Interviewer: The target is small ribosomal subunit protein uS7 from Halococcus morrhuae, with this sequence: MSESEAPEPDQPAGAEEATGAKLFERWDVTGIEYDDPSTERYITVTPVEHTMGRHAGKQFQKSEISIVERLINRLMQTDENTGKKQQATRIVRNAFDLIAERTEESPVQVLVSAVENAAPREETVRLKYGGISVPQAVDVAPQRRVDQALKFIAEGTHSASFKSPTDAHEALAEQLTGAANYDVQTYAVNQKEEKERVAAAAR

The starting nanobody, numbered sequentially along its chain, is: EVQLVESGGGLVQAGGSLGLSCSASGLTFRRYIMGWYRQAPGKQREFVARIMPLGKTNYADTVKGRFTISRDNAKNTVYLQMNSLKPEDTAVYYCSSSRGLYDNYWGQGTLVTVSS

Structure prediction before any mutation:
């Protein structure tokens, strides 16, 4: 046995490529560019769309859940998609196909950009002083920023597709693309801008 | 510090063509809406063209079909190709970058003169 030939087998080229799995068997999840460092670690991108319930801990696992799964879960919370995870997954998969076709960009990157753009940095809270409710401007915690962005995206998708000839996946593709462009006509961006405008006024 | 630097302005005869460019620094260029505005002597600044982060474009009616905006995210540069120029296109052309209501920046402008 030649020792000069034996030492290299412990460097599997596939260690990094063991995550060569692609989201929905199509989309690369590496090389994602983040614009906002404060929310980056709360926008987790993995090649799986759900976790199968493997998280033993409770509150610490939200930021470890893929942003795609979090979007799917938010879509399930609209009235028409309640309790239908497979249907919501199909909506996201089909929306991603449209986004790639229309923009020639990675739909994973478009989703990340949409979430960053729809995430309000400030909001108001109501404080009570002797029965009087007073609005106060506060900074939004990063995890809540991501949560609110996903909420706005799902709401805009529902509003555009509910009792409309527009399919849910088309509505989602338009919402994500508009938000990624920071188009203020997009429901999610409009909601984010409104929330920040009201907070600025309450200072 | 955000900086937008225009170049390519000059004197051109009516019917001619001119290309403008704008280099951006101090921002995450790919995330910004980039655009061109112009201001003729004695007039207010007016919109010319814009290009979204994902490539969708909008043009003022007065330049549609003659001007083309494009961007190169790798070079942090936005371009305005101006064809079929008219004396009415004479103006200082300003590069702009925009993201929401508060992240808005302007270049110092480049003069384009179209002679008859």
């Amino acid at each position: 046995m030649s020792e000069s030939e034996a030492p290299e087998p412990d460097q599997p080229a596939g260690a990094e490529e063991a995550t060569g799995a692609k989201l929905f068997e199509r989309w690369d999840v590496t090389g994602i560019e983040y614009d906002d460092p404060s929310t980056e670690r709360y926008i987790t991108v993995t090649p799986v769309e759900h976790t199968m319930g493997r998280h033993a801990g409770k509150q610490f696992q939200k930021s470890e859940i893929s942003i795609v799964e979090r979007l799917i879960n938010r879509l399930m919370q609209t009235d028409e998609n309640t309790g239908k995870k497979q249907q919501a997954t199909r909506i996201v998969r089909n929306a991603f196909d449209l986004i790639a076709e229309r923009t020639e960009e990675s739909p994973v990157q478009v989703l990340v950009s949409a979430v960053e753009n729809a995430a309000p940095r400030e909001e108001t809270v109501r404080l009570k002083y002797g029965g009087i409710s007073v609005p106060q401007a506060v900074d939004v915690a990063p995890q809540r920023r991501v949560d609110q962005a996903l909420k706005f995206i799902a709401e805009g998708t529902h509003s555009a597709s509910f009792k409309s000839p527009t399919d849910a996946h088309e509505a989602l593709a338009e919402q994500l693309t508009g938000a990624a462009n920071y188009d203020v006509q997009t429901y999610a961006v409009n909601q984010k801008e409104e929330k920040e405008r009201v907070a600025a006024a309450a200072r | 510090e955000v900086q937008l630097v225009e170049s390519g302005g000059g004197l051109v005869q009516a019917g001619g063509s001119l290309g403008l460019s704008c280099s951006a620094s101090g921002l995450t260029f790919r995330r910004y809406i980039m655009g061109w505005y112009r201001q003729a002597p004695g007039k207010q600044r007016e919109f010319v063209a814009r290009i979204m982060p994902l490539g969708k474009t909008n043009y003022a009616d007065t330049v549609k079909g003659r001007f083309t905006i494009s961007r190169d995210n790798a070079k942090n540069t936005v371009y305005l190709q101006m064809n079929s120029l008219k004396p009415e296109d004479t103006a200082v052309y300003y590069c702009s970058s925009s993201r929401g209501l508060y992240d808005n920046y302007w270049g110092q402008g480049t003069l384009v003169t179209v002679s008859s």

Designer: All the structures and outcomes here are computed by a structure prediction model, and none has been tested experimentally.

Interviewer: What happens with G100S?

Designer: It is predicted to be strongly deleterious. The binder's Gly100, in CDR3, only grazes the target's Tyr182 and Glu193, yet with serine there the nanobody can no longer be placed reliably on the target. Glycine fits tight spaces and adopts backbone angles that other residues find costly, so even a small side chain may disturb this loop.

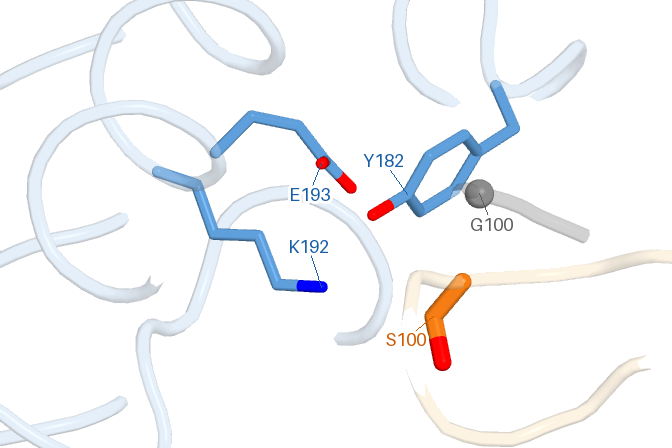
G100S near the target's Tyr182, Lys192 and Glu193, with the old side chain in gray, the new one in orange and target residues in blue. Each close-up shows one of several predicted models, with close polar atoms joined by dashes; the text counts only contacts that most of the models share.

Interviewer: How about P53R, in CDR2?

Designer: This replacement is also predicted to be strongly deleterious. The binder's Pro53 rests against the target's Asn181, whereas the arginine variant has no dependable docked position. Proline is compact and restrains the backbone. A long, charged side chain may be too much for the space, or the loop may lose a useful shape.

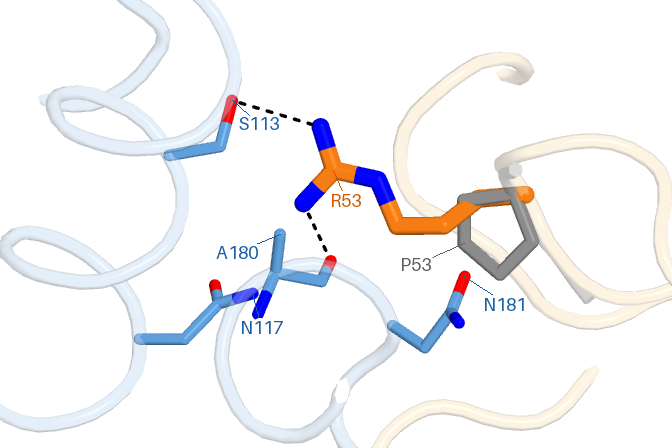
P53R with the target's Ser113, Asn117, Ala180 and Asn181.

Interviewer: What does L101D do?

Designer: The prediction is deleterious, though less severely so. The binder's Leu101, in CDR3, makes only glancing contact with the target's Glu193 and Arg197. With aspartate, the placement of the nanobody becomes uncertain. One possible reason is that a short acidic side chain brings negative charge too near Glu193. The parent sequence is still the starting one.

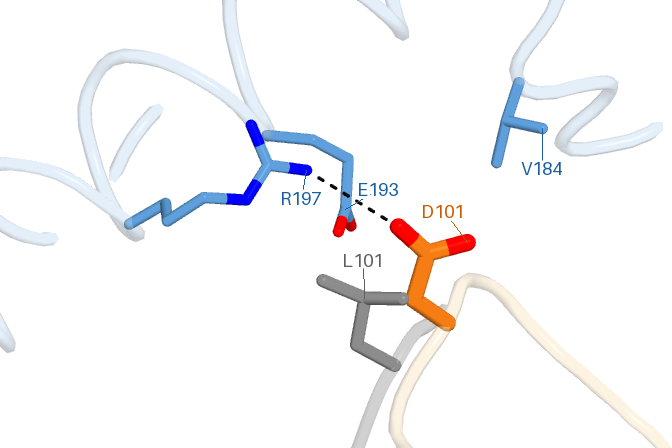
L101D beside the target's Val184, Glu193 and Arg197.

Interviewer: And R99Q?

Designer: It is predicted to be highly deleterious. The binder's Arg99, also in CDR3, forms a salt bridge with the target's Asp35, hydrogen bonds to Asn117 and lies against the ring of Tyr182. The glutamine variant yields no trustworthy complex. Glutamine is uncharged and shorter, with less surface to lay against a ring, but this variant alone cannot say which difference matters.

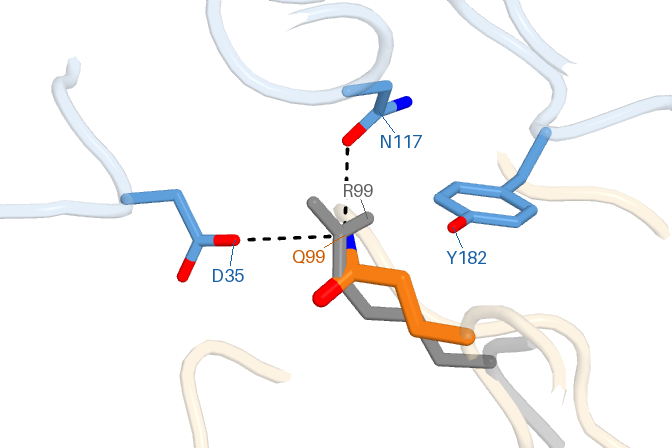
R99Q and the target's Asp35, Asn117 and Tyr182.

Interviewer: Back in CDR2, how does L54T fare?

Designer: A large deleterious effect is predicted. The binder's Leu54 nestles against the target's Glu105, Thr177 and Asn181, and its backbone hydrogen bonds to Asn181. With threonine, no convincing arrangement of the two proteins emerges. Those target residues are polar, but their carbon atoms offer surface for a hydrophobic side chain. Threonine, shorter and branched close to the backbone, probably cannot fill the same space.

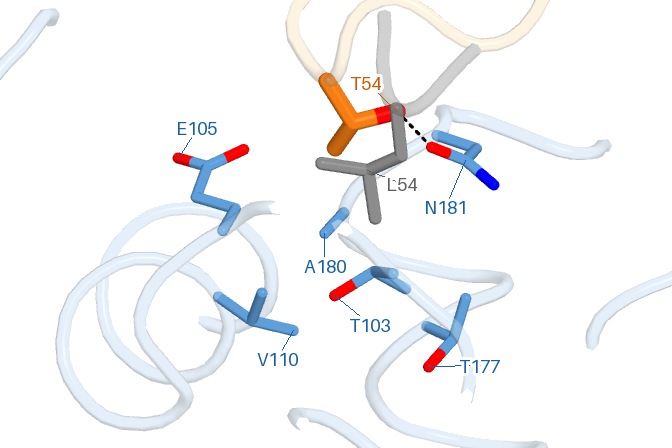
L54T among the target's Thr103, Glu105, Val110, Thr177, Ala180 and Asn181.

Interviewer: What about G100K?

Designer: Lysine is predicted to be strongly deleterious here. Glycine's light contacts with the target's Tyr182 and Glu193 give way to a complex too uncertain to interpret. A positive charge might seem a good match for Glu193, but the target's Lys192 is also nearby. Since small, uncharged serine fares badly too, the simpler inference is that the position dislikes having a side chain.

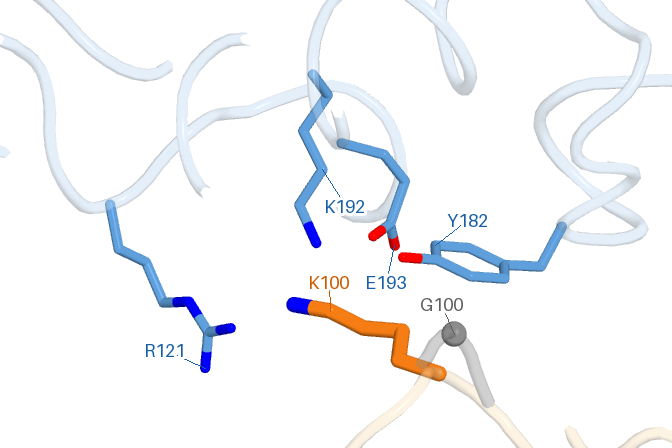
G100K with the target's Arg121, Tyr182, Lys192 and Glu193.

Interviewer: What is the outcome for L101R?

Designer: It is predicted to be beneficial. Where leucine only brushes the target's Glu193 and Arg197, the binder's Arg101 hydrogen bonds to Asn190, and its backbone hydrogen bonds to Glu193. It also comes close to the like charge of Arg197, a cost that the new bonds apparently outweigh. This polar stretch of target helix seems to suit a hydrogen bond donor better than a hydrophobic residue. L101R joins the parent sequence.

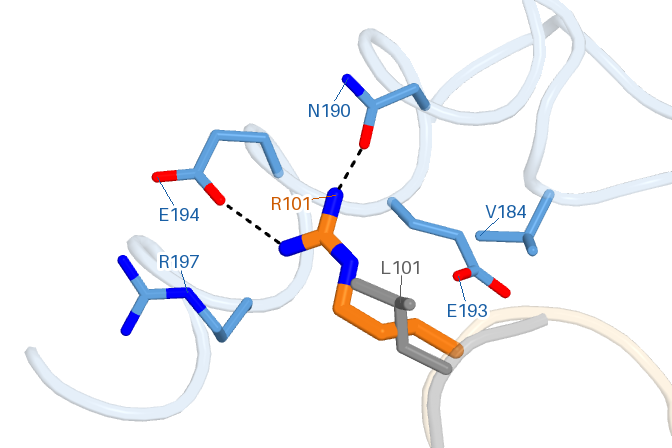
L101R, with the old binder laid onto the new pose, near the target's Val184, Asn190, Glu193, Glu194 and Arg197.

Interviewer: With that parent sequence, what does K56Q do?

Designer: This one is predicted to be beneficial as well. The binder's Lys56, in CDR2, has only a marginal contact with the target's Glu174, while Gln56 makes a hydrogen bond to Asn181. Two amides can pair well because each can both donate and accept. The gain may come from that bond, or from removing a positive charge in the neighborhood of the target's Arg102. K56Q is carried forward alongside L101R.

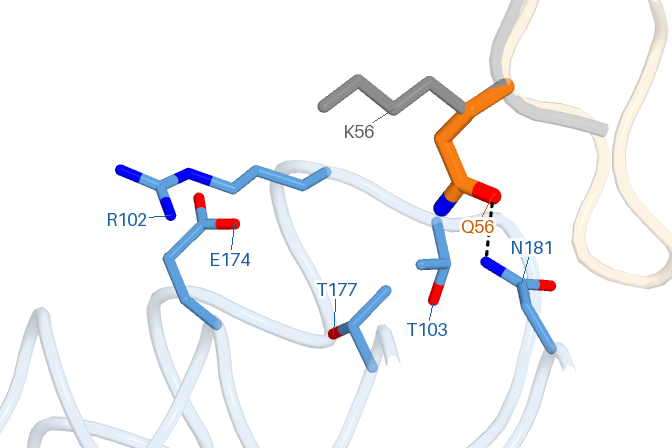
K56Q and the target's Arg102, Thr103, Glu174, Thr177 and Asn181.

Interviewer: How does R99Y compare?

Designer: It is predicted to be neutral. In the current parent sequence, the binder's Arg99 hydrogen bonds to the target's Asn117 and lies against Tyr182, without its earlier salt bridge to Asp35. Tyrosine gives up the hydrogen bond and keeps the Tyr182 contact. So neither the charge nor the Asn117 bond looks essential here, and a broad, flat group against the target's ring may be enough. With no gain, Arg99 stays.

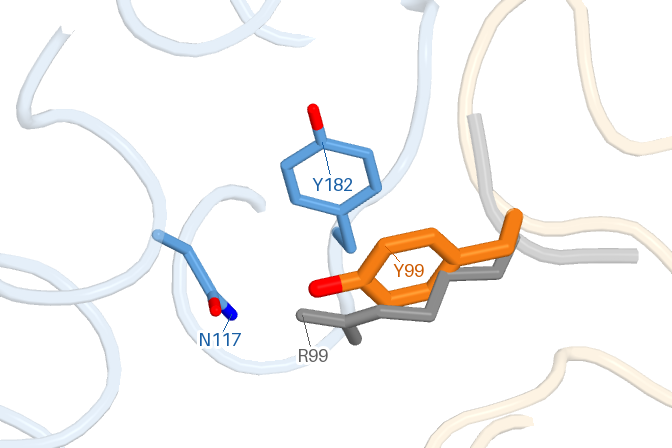
R99Y beside the target's Asn117 and Tyr182.

Interviewer: And R99P, at the same position?

Designer: Proline is predicted to be severely deleterious. The parent's arginine reaches the target's Asn117 and Tyr182, but this variant has no reliable placement in which to look for contacts. Proline lacks the reach of arginine or tyrosine. It also removes a backbone NH and constrains the chain just before the binder's Gly100, so it may distort CDR3.

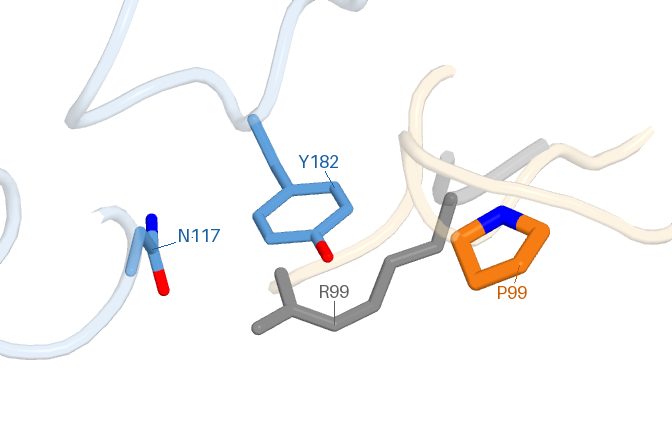
R99P, with the variant laid onto the earlier design's pose, near the target's Asn117 and Tyr182.

Interviewer: What comes of G100Y?

Designer: A strongly deleterious change is predicted. The binder's Gly100 lightly touches the target's Tyr182, Val184 and Glu193. Tyr100 makes fuller contact with Tyr182, and the binder's Arg30 gains a salt bridge with the target's Glu33. However, the backbone of the binder's Arg101 loses its hydrogen bond to Glu193. I infer that a side chain here keeps the loop from settling against the target, which would fit serine and lysine too. The added contacts do not compensate.

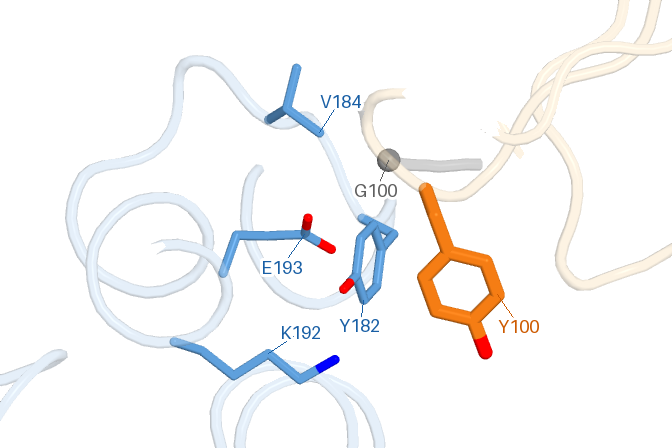
G100Y with the target's Tyr182, Val184, Lys192 and Glu193.

Interviewer: What about M52Y, in CDR2?

Designer: That replacement is predicted to be beneficial. The binder's Met52 sits against the target's Asn181, and so does Tyr52, while the binder's Gln56 loses its hydrogen bond to that same asparagine. The contacts alone therefore don't explain the gain. A rigid ring may offer Asn181 a better-fitting surface than flexible methionine does. M52Y enters the parent sequence, which retains K56Q and L101R.

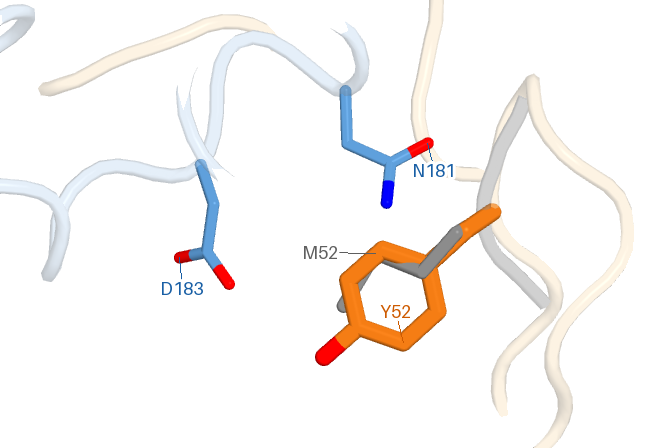
M52Y next to the target's Asn181 and Asp183.

Interviewer: How does R99K fare?

Designer: It is predicted to be strongly deleterious. The binder's Lys99 still touches the target's Tyr182, but arginine's hydrogen bond to Asn117 is gone. So is a bond that the parent sequence has between the backbones of the binder's Gly100 and the target's Tyr182.

Tyrosine also lacks the Asn117 bond and is tolerated, so that loss is unlikely to be the whole reason. Lysine keeps the charge but lacks arginine's flat guanidinium group. Across these variants, a large, flat side chain seems to be what holds this loop in place against Tyr182.

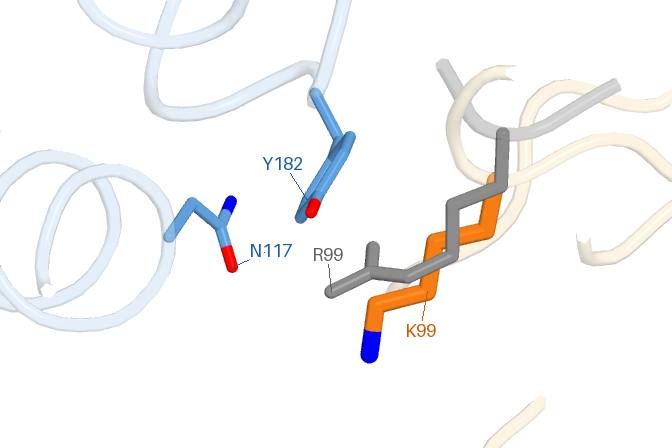
R99K with the target's Asn117 and Tyr182.

Interviewer: What does R101N do?

Designer: The predicted effect is neutral. Like arginine, the binder's Asn101 contacts the target's Val184 and keeps the backbone hydrogen bond to Glu193. It trades the bond to Asn190 for another to Glu193. Positive charge thus seems dispensable. Aspartate, which is nearly the same shape as asparagine, is deleterious in the starting design, suggesting that this site wants a hydrogen bond donor without negative charge. The parent sequence keeps Arg101.

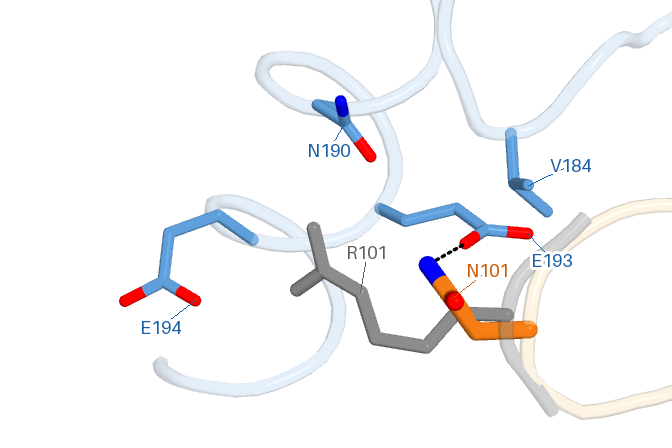
R101N near the target's Val184, Asn190, Glu193 and Glu194.

Interviewer: And Y52R?

Designer: It is predicted to be highly deleterious. Tyr52 rests against the target's Asn181. The binder's Arg52 touches both Asn181 and Asp183 and hydrogen bonds to the backbones of Asn181 and Tyr182, but the whole nanobody shifts.

In CDR1, Thr28 gains a hydrogen bond to the target's Asp35, and Arg30 moves its salt bridge from Asp35 to Glu33. In CDR3, Gly100 loses its backbone bond with the target's Tyr182, and Arg101 loses contact with Val184. Arginine's new bonds appear to come at the expense of how CDR3 sits, so Tyr52 stays.

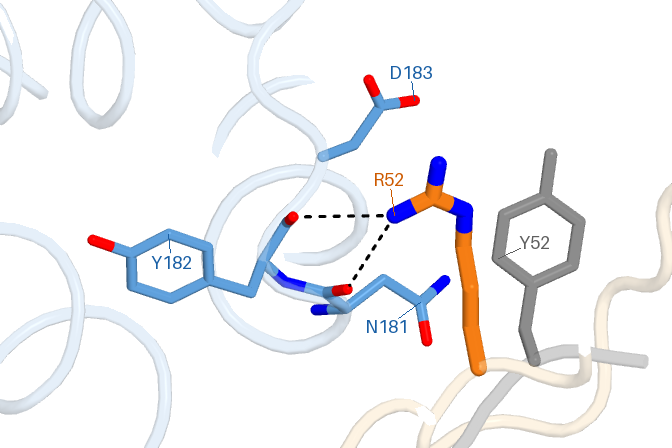
Y52R with the target's Asn181, Tyr182 and Asp183.

Interviewer: Which design is best overall?

Designer: The one carrying M52Y+K56Q+L101R. It is predicted to be far better than the start, and its interface is modelled with confidence. Its sequence is: EVQLVESGGGLVQAGGSLGLSCSASGLTFRRYIMGWYRQAPGKQREFVARIYPLGQTNYADTVKGRFTISRDNAKNTVYLQMNSLKPEDTAVYYCSSSRGRYDNYWGQGTLVTVSS

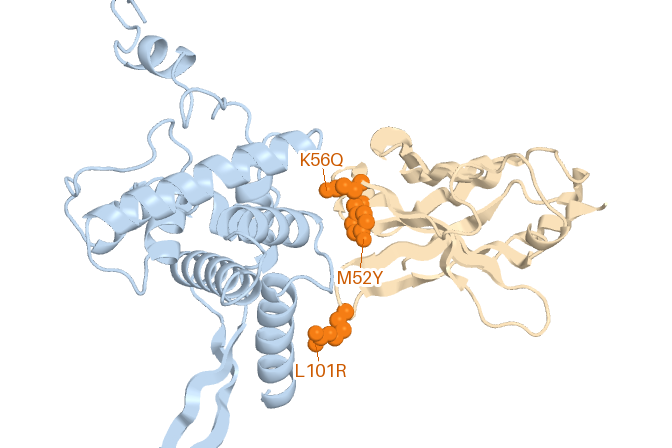
The whole final complex, with the target in pale blue, the binder in pale orange and the side chains that differ from the start as orange spheres.

Interviewer: What does this target want from a binder?

Designer: The predictions favor close coverage of the target from Asn181 to Val184. In the binder's CDR2, they favor tyrosine at 52 and proline at 53 against Asn181. Leu54 adds a backbone bond to Asn181 and fills the space among the target's Thr103, Glu105, Val110 and Thr177. Glutamine is preferred to lysine at 56, although its hydrogen bond does not persist.

In CDR3, they favor a large, flat side chain at 99, arginine or tyrosine, against the target's Tyr182. Glycine suits 100, where the backbone bonds to Tyr182. At 101, a donor such as arginine or asparagine touches Val184 while its backbone bonds to Glu193.

The binder's Arg30 and Arg31 pair with the target's Asp35, Ile33 meets Asp183, and Tyr102 lies against Glu193 and Arg197, though no variant tests these binder positions.

The predictions argue against arginine at 52 or 53, threonine at 54, glutamine, lysine or proline at 99, every side chain tried at 100, and aspartate at 101. They also disfavor extra contacts that come at the cost of CDR3's backbone bonds to the target.